Nanobody substitutions against a Thalassovita diguanylate cyclase

The binder covers a mostly helical surface of a diguanylate cyclase from Thalassovita, or possibly one domain of it, where charged side chains surround a nonpolar patch and adjoining loops.

Target sequence: MNTQDMRAELNDALGRHAAWKIRLREAAISKETDLPVDMIKRDDCCKFGKWLQALPAETRNSTEAQTVQDLHAKFHSVAGNVAEQIAAGQIDGALAALDGQVYKTSSDSLARAVTHWRTSLHR

Starting nanobody (VHH): QVQLVESGGGLVQAGGSLRLSCAASGRLSSSQVVGWFRQAPGKERDIVAAIIAGHGTTYYADSVKGRFTISRDNAKNTVYLQMNSLKPEDTAVYYCNADEIFVARGGDSESWGQGTQVTVSS

Co-folded model of the target and the binder:
């Protein structure tokens, strides 16, 4: 995969990442208790996670890629805990978690790492 | 697989308004997120706004908050982006996309289409 294709995927991933909060908030508002919590907690069921898994090992082993993979897994753990609260009917707790510092820090850290990785790619 | 077609772009003076449409070829799932993205010349594609097809929960990038409004018309399977107080830096090709977010499905035929050009003159 060339660096232009990688930059495009990383950019698309940033856009999809921005949508996670509104999707979880909608699930809470609609009391969507049949969420796939176990899959949300995994970092390899979403489009970006599957893309990461499909990369050559040389690419995945770079410092920038490893940072993104670690923060992506941490974000999925945080998002999965929100989804777990929704599935348990703990809607007020889930909404509070979405607006809380743990969620904000994990989300912002991942977005910064993806942006840094994209920027580090050269022609 | 639902196809999305963007329309409503054009040339407009700074401070003017445009309304973009994202027409779906079929019914959008209530859990799908429809996002508007834009790509300016020499830049990468960035998210602008998004709306859940079901309850209408919305997201806006900081650069467009207060100026752009995303909305939907379920009867027409169409999502709109109302762009007010346009600035030259809003000049871009605008694309829409629908995505489930949580779990990627096999056979993903996600299409960005050709987009619709918005040009804001000073």
């Amino acid at each position: 995969m060339n660096t232009q294709d990688m930059r495009a995927e990383l950019n698309d991933a940033l856009g999809r990442h921005a949508a996670w909060k509104i999707r979880l908030r909608e699930a809470a508002i609609s009391k969507e208790t049949d969420l796939p919590v176990d899959m949300i907690k995994r970092d390899d069921c979403c489009k970006f996670g599957k893309w990461l898994q499909a990369l050559p090992a040389e690419t995945r082993n770079s410092t920038e890629a490893q940072t993104v993979q670690d923060l992506h897994a941490k974000f999925h753990s945080v998002a999965g805990n929100v989804a777990e609260q929704i599935a348990a009917g703990q809607i007020d707790g889930a909404l509070a978690a979405l607006d809380g510092q743990v969620y904000k820090t994990s989300s912002d850290s991942l977005a910064r790492a993806v942006t840094h990785w994209r920027t580090s790619l050269h022609r | 697989q639902v196809q999305l077609v963007e329309s409503g772009g054009g040339l407009v003076q700074a401070g003017g308004s445009l309304r973009l449409s994202c027409a779906a070829s079929g019914r959008l799932s209530s859990s799908q997120v429809v996002g508007w993205f834009r790509q300016a010349p020499g830049k990468e594609r960035d998210i602008v706004a998004a709306i859940i097809a079901g309850h209408g929960t919305t997201y806006y990038a900081d650069s467009v908050k207060g100026r752009f409004t995303i909305s939907r018309d379920n009867a027409k399977n169409t999502v709109y982006l109302q762009m007010n107080s346009l600035k030259p830096e809003d000049t871009a090709v605008y694309y829409c996309n629908a995505d489930e977010i949580f779990v990627a499905r096999g056979g993903d035929s996600e299409s960005w289409g050709q987009g619709t050009q918005v040009t804001v003159s000073s």

Every structure here is modeled, and every verdict on binding is a prediction from the modeled interface, not a measurement. Numbering runs sequentially along each chain rather than following an antibody scheme. Each mutant is compared with the parent, the best design up to that point.

Mutant 1. The binder's CDR3 takes leucine in place of Ile101 and tyrosine in place of Phe102. The isoleucine rests on target Ala19, Trp20 and Arg23, and the phenylalanine on target Trp20, Arg23, Leu24, Leu35 and Ile40. Predicted affinity is far lower, and no reliable pose emerges. This largely nonpolar patch may reject the shifted branch, the added hydroxyl or both.

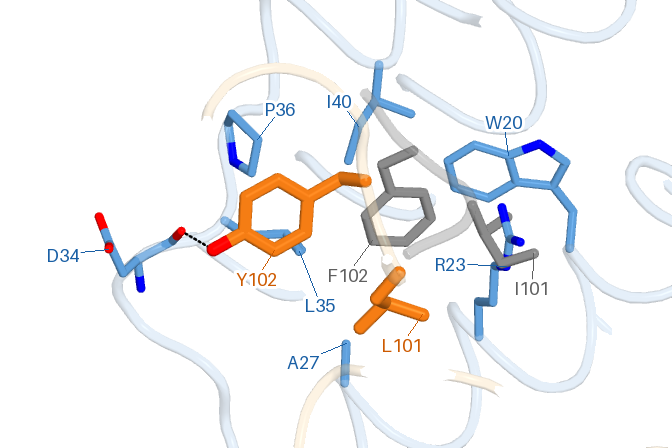
Leu101 and Tyr102 near target Trp20, Arg23, Leu35 and Ile40, with old side chains gray, new ones orange and target residues blue. Each close-up shows one of several predicted models, with close polar atoms joined by dashes; the description keeps to bonds found in a majority of the models.

Mutant 2. Phenylalanine goes in place of binder Ile101, which lies against target Ala19, Trp20 and Arg23. The mutant comes out far behind in the prediction and cannot be placed with confidence. Both side chains are hydrophobic, so the ring's size or shape is the likely problem.

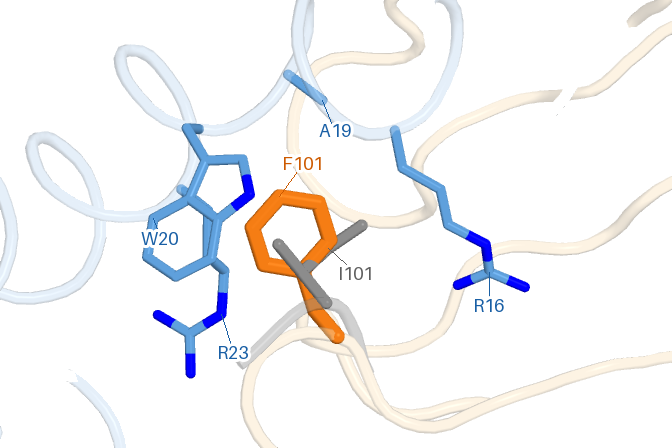
Phenylalanine in place of Ile101, with target Arg16, Ala19, Trp20 and Arg23.

Mutant 3. The binder has methionine in place of Tyr59, a CDR2 residue covering target Ala18 and Ile22, and aspartate in place of Ile101, on the Trp20 patch. The pair is predicted to diminish binding sharply, and the pose is uncertain. Burying a carboxylate could be costly even near target Arg23, though the lost ring may also matter.

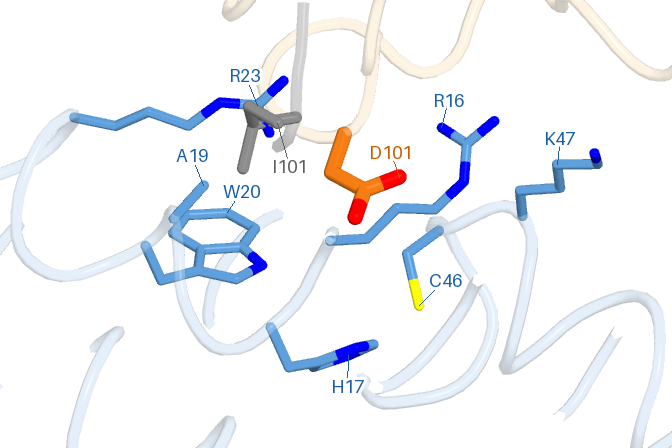
Aspartate in place of Ile101, with target Arg16, Ala19, Trp20 and Arg23.

Mutant 4. Phenylalanine in place of binder Tyr59 removes only the hydroxyl from the side chain on target Ala18 and Ile22. Predicted affinity is lower, with no dependable pose. The hydroxyl seems useful, but it makes no evident hydrogen bond to the target, so the contacts leave this unexplained.

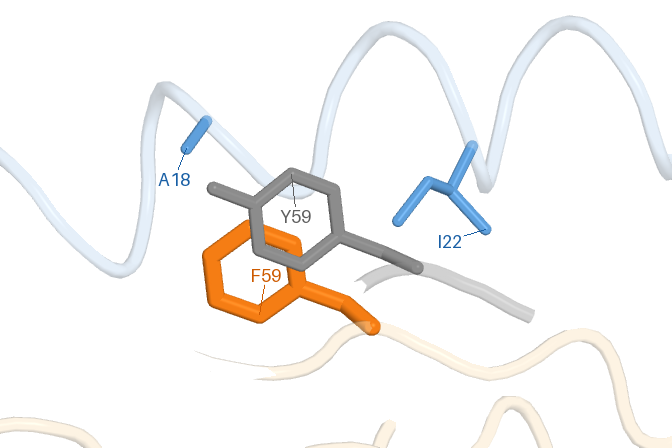
Phenylalanine in place of Tyr59, with target Ala18 and Ile22.

Mutant 5. CDR2 takes glycine in place of His55, which hydrogen-bonds to target Glu26 through backbone and side chain and leans on Glu26 and Ser30. This is predicted to boost binding greatly, and the mutant becomes the parent. Gly55 only grazes Glu26, but binder Thr57 gains packing and a backbone hydrogen bond there. In this version of the loop, glycine may let its neighbors settle closer to the helix.

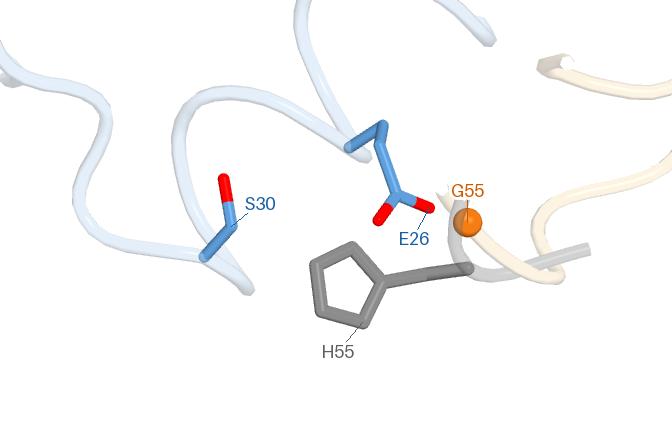
Glycine in place of His55, with target Glu26 and Ser30.

Mutant 6. Threonine stands in place of binder Ile101, again at target Ala19, Trp20 and Arg23. In the prediction it falls far behind. Thr101 keeps just a faint contact with Arg23, although that arginine gains a salt bridge from binder Asp99 and a backbone hydrogen bond from binder Glu100. Threonine shares isoleucine's branching but is smaller and polar, so it probably leaves the patch poorly covered.

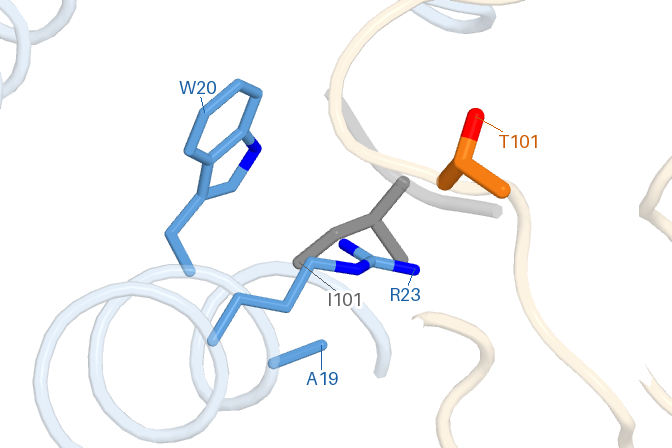
Threonine in place of Ile101, with target Ala19, Trp20 and Arg23.

Mutant 7. The binder gets tyrosine in place of Gly55 and leucine in place of Gly56, two CDR2 residues that brush target Glu26. Predicted affinity drops steeply. Tyr55 lies on Glu26 and Ser30, while Leu56 finds no lasting partner. Binder Thr57 loses its backbone bond to Glu26 and Ile101 its packing on target Arg23, though Asp108 pairs with target Lys47. Filling both glycine positions may distort the turn.

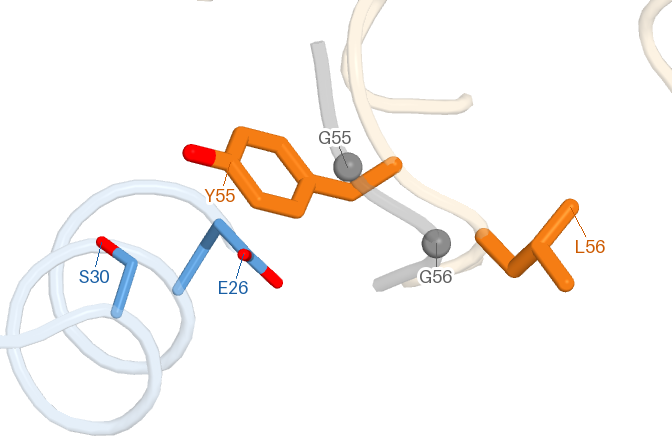
Tyr55 and Leu56 replacing the glycines, with target Glu26 and Ser30.

Mutant 8. Leucine goes in place of binder Phe102, whose ring spans target Trp20, Arg23, Leu24, Leu35 and Ile40. The substitution is predicted to diminish binding severely and yields no trustworthy pose. Leucine is probably too small to bridge the helix and the neighboring loop.

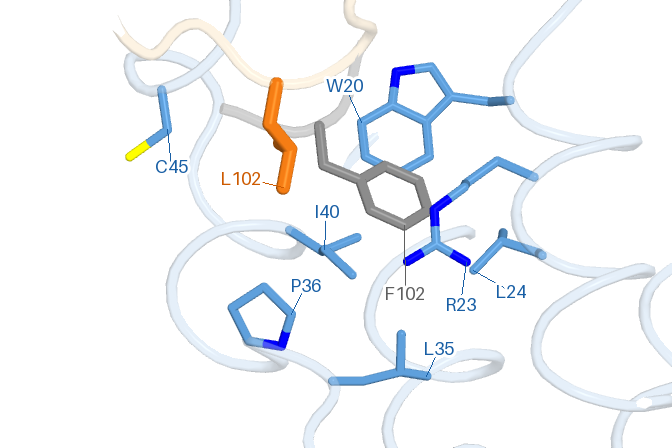
Leucine in place of Phe102, with target Trp20, Arg23, Leu24, Leu35 and Ile40.

Mutant 9. CDR2 has threonine in place of Ile52 and isoleucine in place of Thr57. Ile52 touches target Ile22, Arg23 and Glu26, while Thr57 touches target Ile22, Arg25 and Glu26 and hydrogen-bonds to the glutamate. The mutant comes out ahead in the prediction and is the new parent. Thr52 now bonds to Glu26, as does the backbone of binder Gly55, and Ile57 packs where the threonine did. The exchange plausibly keeps the carboxylate satisfied while covering the helix with more nonpolar surface, though neither substitution is tested alone.

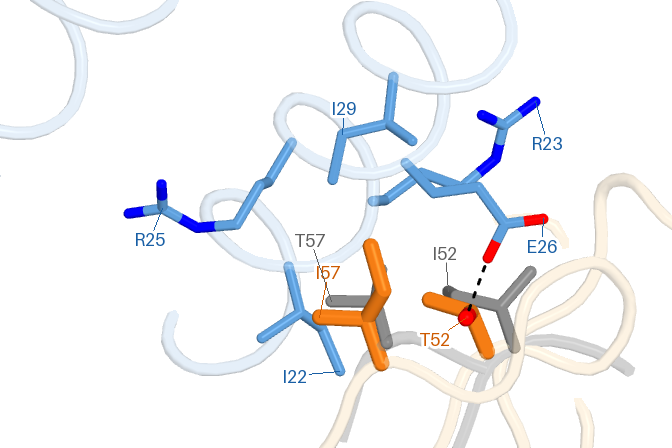
Thr52 and Ile57 replacing isoleucine and threonine, with target Ile22, Arg25 and Glu26.

Mutant 10. The binder carries threonine in place of Ser31, whose CDR1 backbone bonds to target Arg23, and serine in place of Thr58, a CDR2 residue that skims target Ile22. Predicted affinity is much lower. Both contacts persist, while binder Ala104 loses a backbone bond to target Lys50 and binder Asp99 gains a salt bridge to target Arg16. These small shifts do not account for so large a drop.

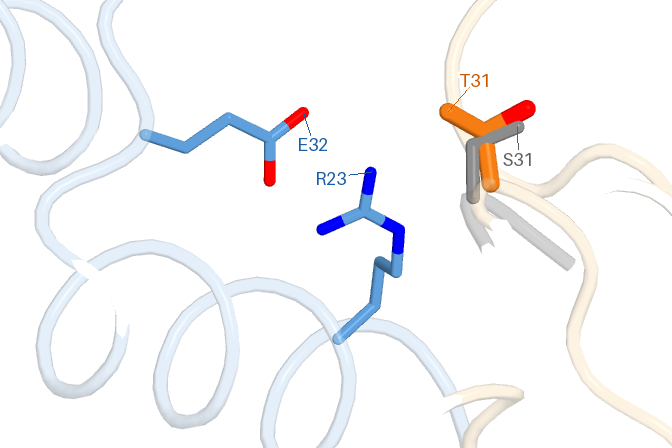
Threonine in place of Ser31, with target Arg23 and Glu32.

Mutant 11. Glutamate in place of Asp99 lengthens a CDR3 side chain that hardly reaches target Arg16. Predicted affinity is about the same, so the parent stays. Glu99 packs on Arg16 and forms a salt bridge with it, but the cost of shedding water and fixing two flexible side chains may cancel the gain.

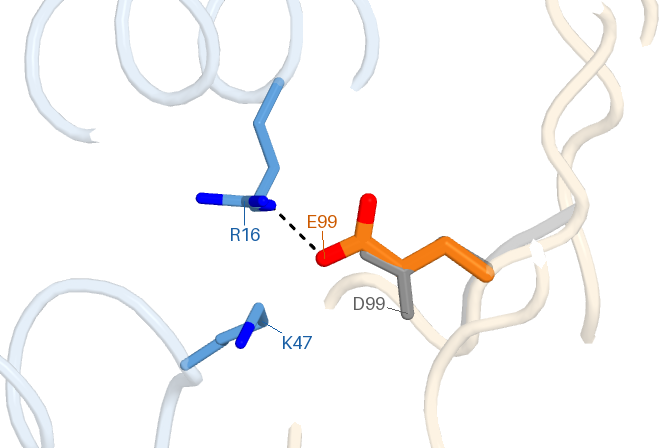
Glutamate in place of Asp99, with target Arg16 and Lys47.

Mutant 12. The binder takes histidine in place of Gly55, whose backbone bonds to target Glu26, and phenylalanine in place of Ile57, which sits on target Ile22, Arg25 and Glu26. Together they are predicted to boost binding, and both are carried forward. His55 bonds to Glu26 through backbone and side chain and touches target Ser30, and both new rings reach target Ile29. Binder Glu100 gains a backbone bond to target Arg23, while Ala104 and Glu110 lose polar links to target Lys50 and Lys47, respectively. Wider coverage of the helix is the likely benefit. Since removing histidine helped in mutant 5, its value may depend on its neighbors, or the phenylalanine may supply the gain.

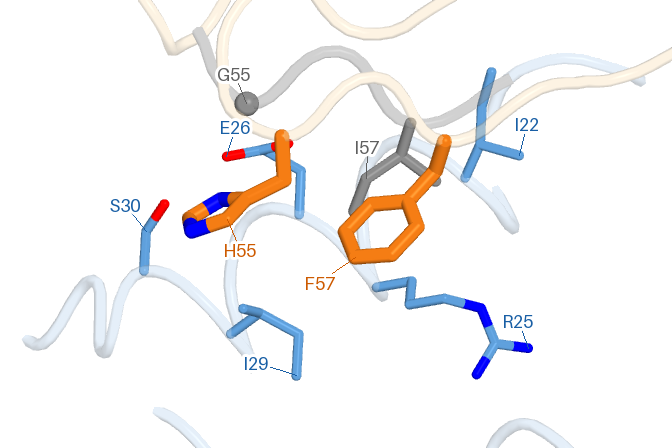
His55 and Phe57 replacing glycine and isoleucine, with target Ile22, Arg25, Glu26, Ile29 and Ser30.

Mutant 13. Arginine goes in place of binder Ser31, backbone-bonded to target Arg23, and tyrosine in place of binder Thr52, which touches target Ile22 and bonds to Glu26. The prediction puts this mutant far behind, without a credible pose. Arginine could repel Arg23, and tyrosine could crowd a site that has held compact side chains.

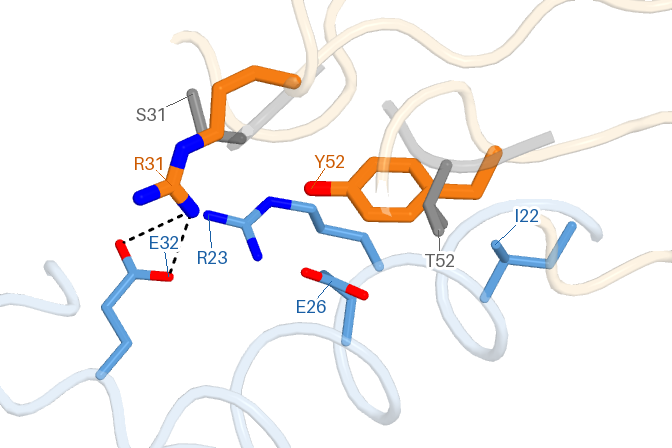
Arg31 and Tyr52 replacing serine and threonine, with target Ile22, Arg23, Glu26 and Glu32.

Mutant 14. The binder has leucine in place of Val33, which packs on target Arg23 from CDR1, and aspartate in place of Glu100, which makes a backbone bond to that arginine from CDR3. Predicted affinity is essentially unchanged, and neither is kept. Leu33 shifts to target Ile22, and Asp100 has no stable contact. Binder Ala104 regains its bond to target Lys50, while framework Arg45 loses its salt bridge to target Asp12. Gains and losses appear to balance.

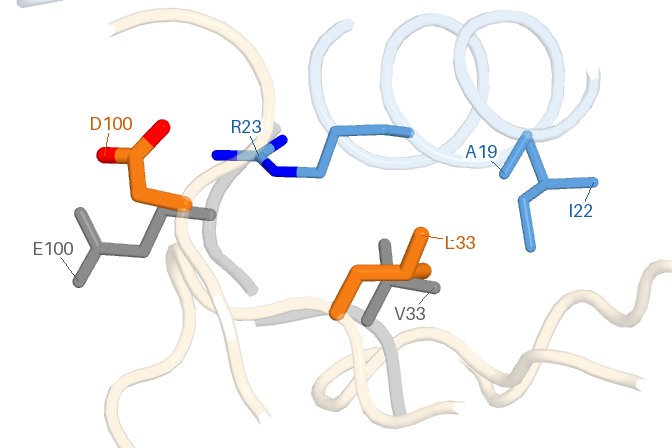
Leu33 and Asp100 replacing valine and glutamate, with target Ala19, Ile22 and Arg23.

Mutant 15. CDR2 takes valine in place of Gly56, which grazes target Glu26, and isoleucine in place of Phe57, on target Ile22, Arg25, Glu26 and Ile29. The pair is predicted to diminish binding greatly. Ile57 keeps those partners, and Val56 has no steady one. Binder Ile101 slips off target Ala19 and binder Ala104 off target Cys45 and Cys46, although Glu110 pairs with target Lys47 again. Isoleucine served at 57 in an earlier parent, so suspicion falls on valine straining the turn, but this is not isolated.

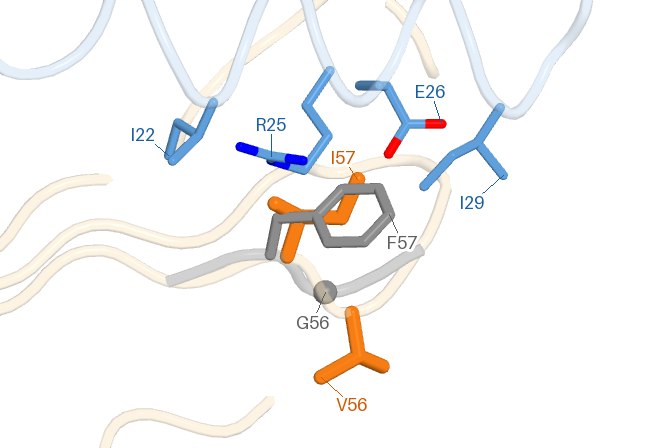
Val56 and Ile57 replacing glycine and phenylalanine, with target Ile22, Arg25, Glu26 and Ile29.

Mutant 16. CDR3 has leucine in place of Phe102, which stretches from target Trp20 to Ile40, and tryptophan in place of Val103, which rests on target Met39. Predicted affinity is lower. Leu102 holds only target Trp20 and Arg23, Trp103 packs on Ile40 instead of Met39, and binder Glu110 pairs with target Lys47. As in mutant 8, leucine seems too small, and tryptophan may refill only part of the space.

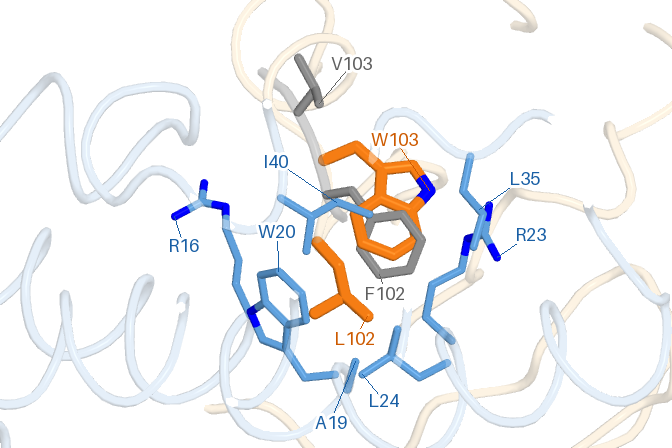
Leu102 and Trp103 replacing phenylalanine and valine, with target Trp20, Arg23, Leu24, Leu35 and Ile40.

The best design is mutant 12, which comes out far ahead of the start in the prediction and has a confidently modeled interface. With His55 restored, it differs only by threonine in place of Ile52 and phenylalanine in place of Thr57.

Final sequence: QVQLVESGGGLVQAGGSLRLSCAASGRLSSSQVVGWFRQAPGKERDIVAAITAGHGFTYYADSVKGRFTISRDNAKNTVYLQMNSLKPEDTAVYYCNADEIFVARGGDSESWGQGTQVTVSS

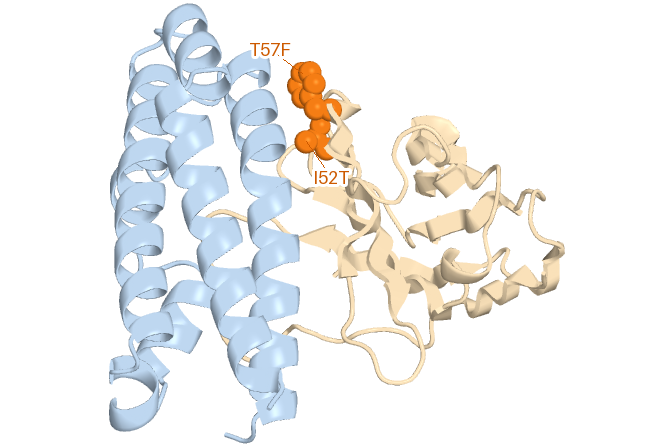
The final complex, with the target pale blue, the binder pale orange and side chains that differ from the start as orange spheres.

The predictions favor a closely fitted hydrophobic CDR3, with Ile101 on target Ala19, Trp20 and Arg23, and Phe102 reaching across to target Leu24, Leu35 and Ile40. In CDR2 they favor a small hydrogen-bond donor at 52 for target Glu26, a nonpolar or aromatic residue at 57 along target Ile22 to Ile29, and Tyr59 over target Ala18 and Ile22. Position 55 accepts glycine or histidine depending on context. The favored design also keeps Ala104's backbone bond to target Cys45 and the framework salt bridges from Glu44 and Arg45 to target Arg7 and Asp12, none varied directly.

The predictions argue against larger or polar residues at 101, shrinking Phe102 and removing the hydroxyl of Tyr59. Replacing Gly56 or Ser31 also looks risky, though each is changed only alongside another substitution. An added salt bridge to target Arg16 brings no predicted gain by itself.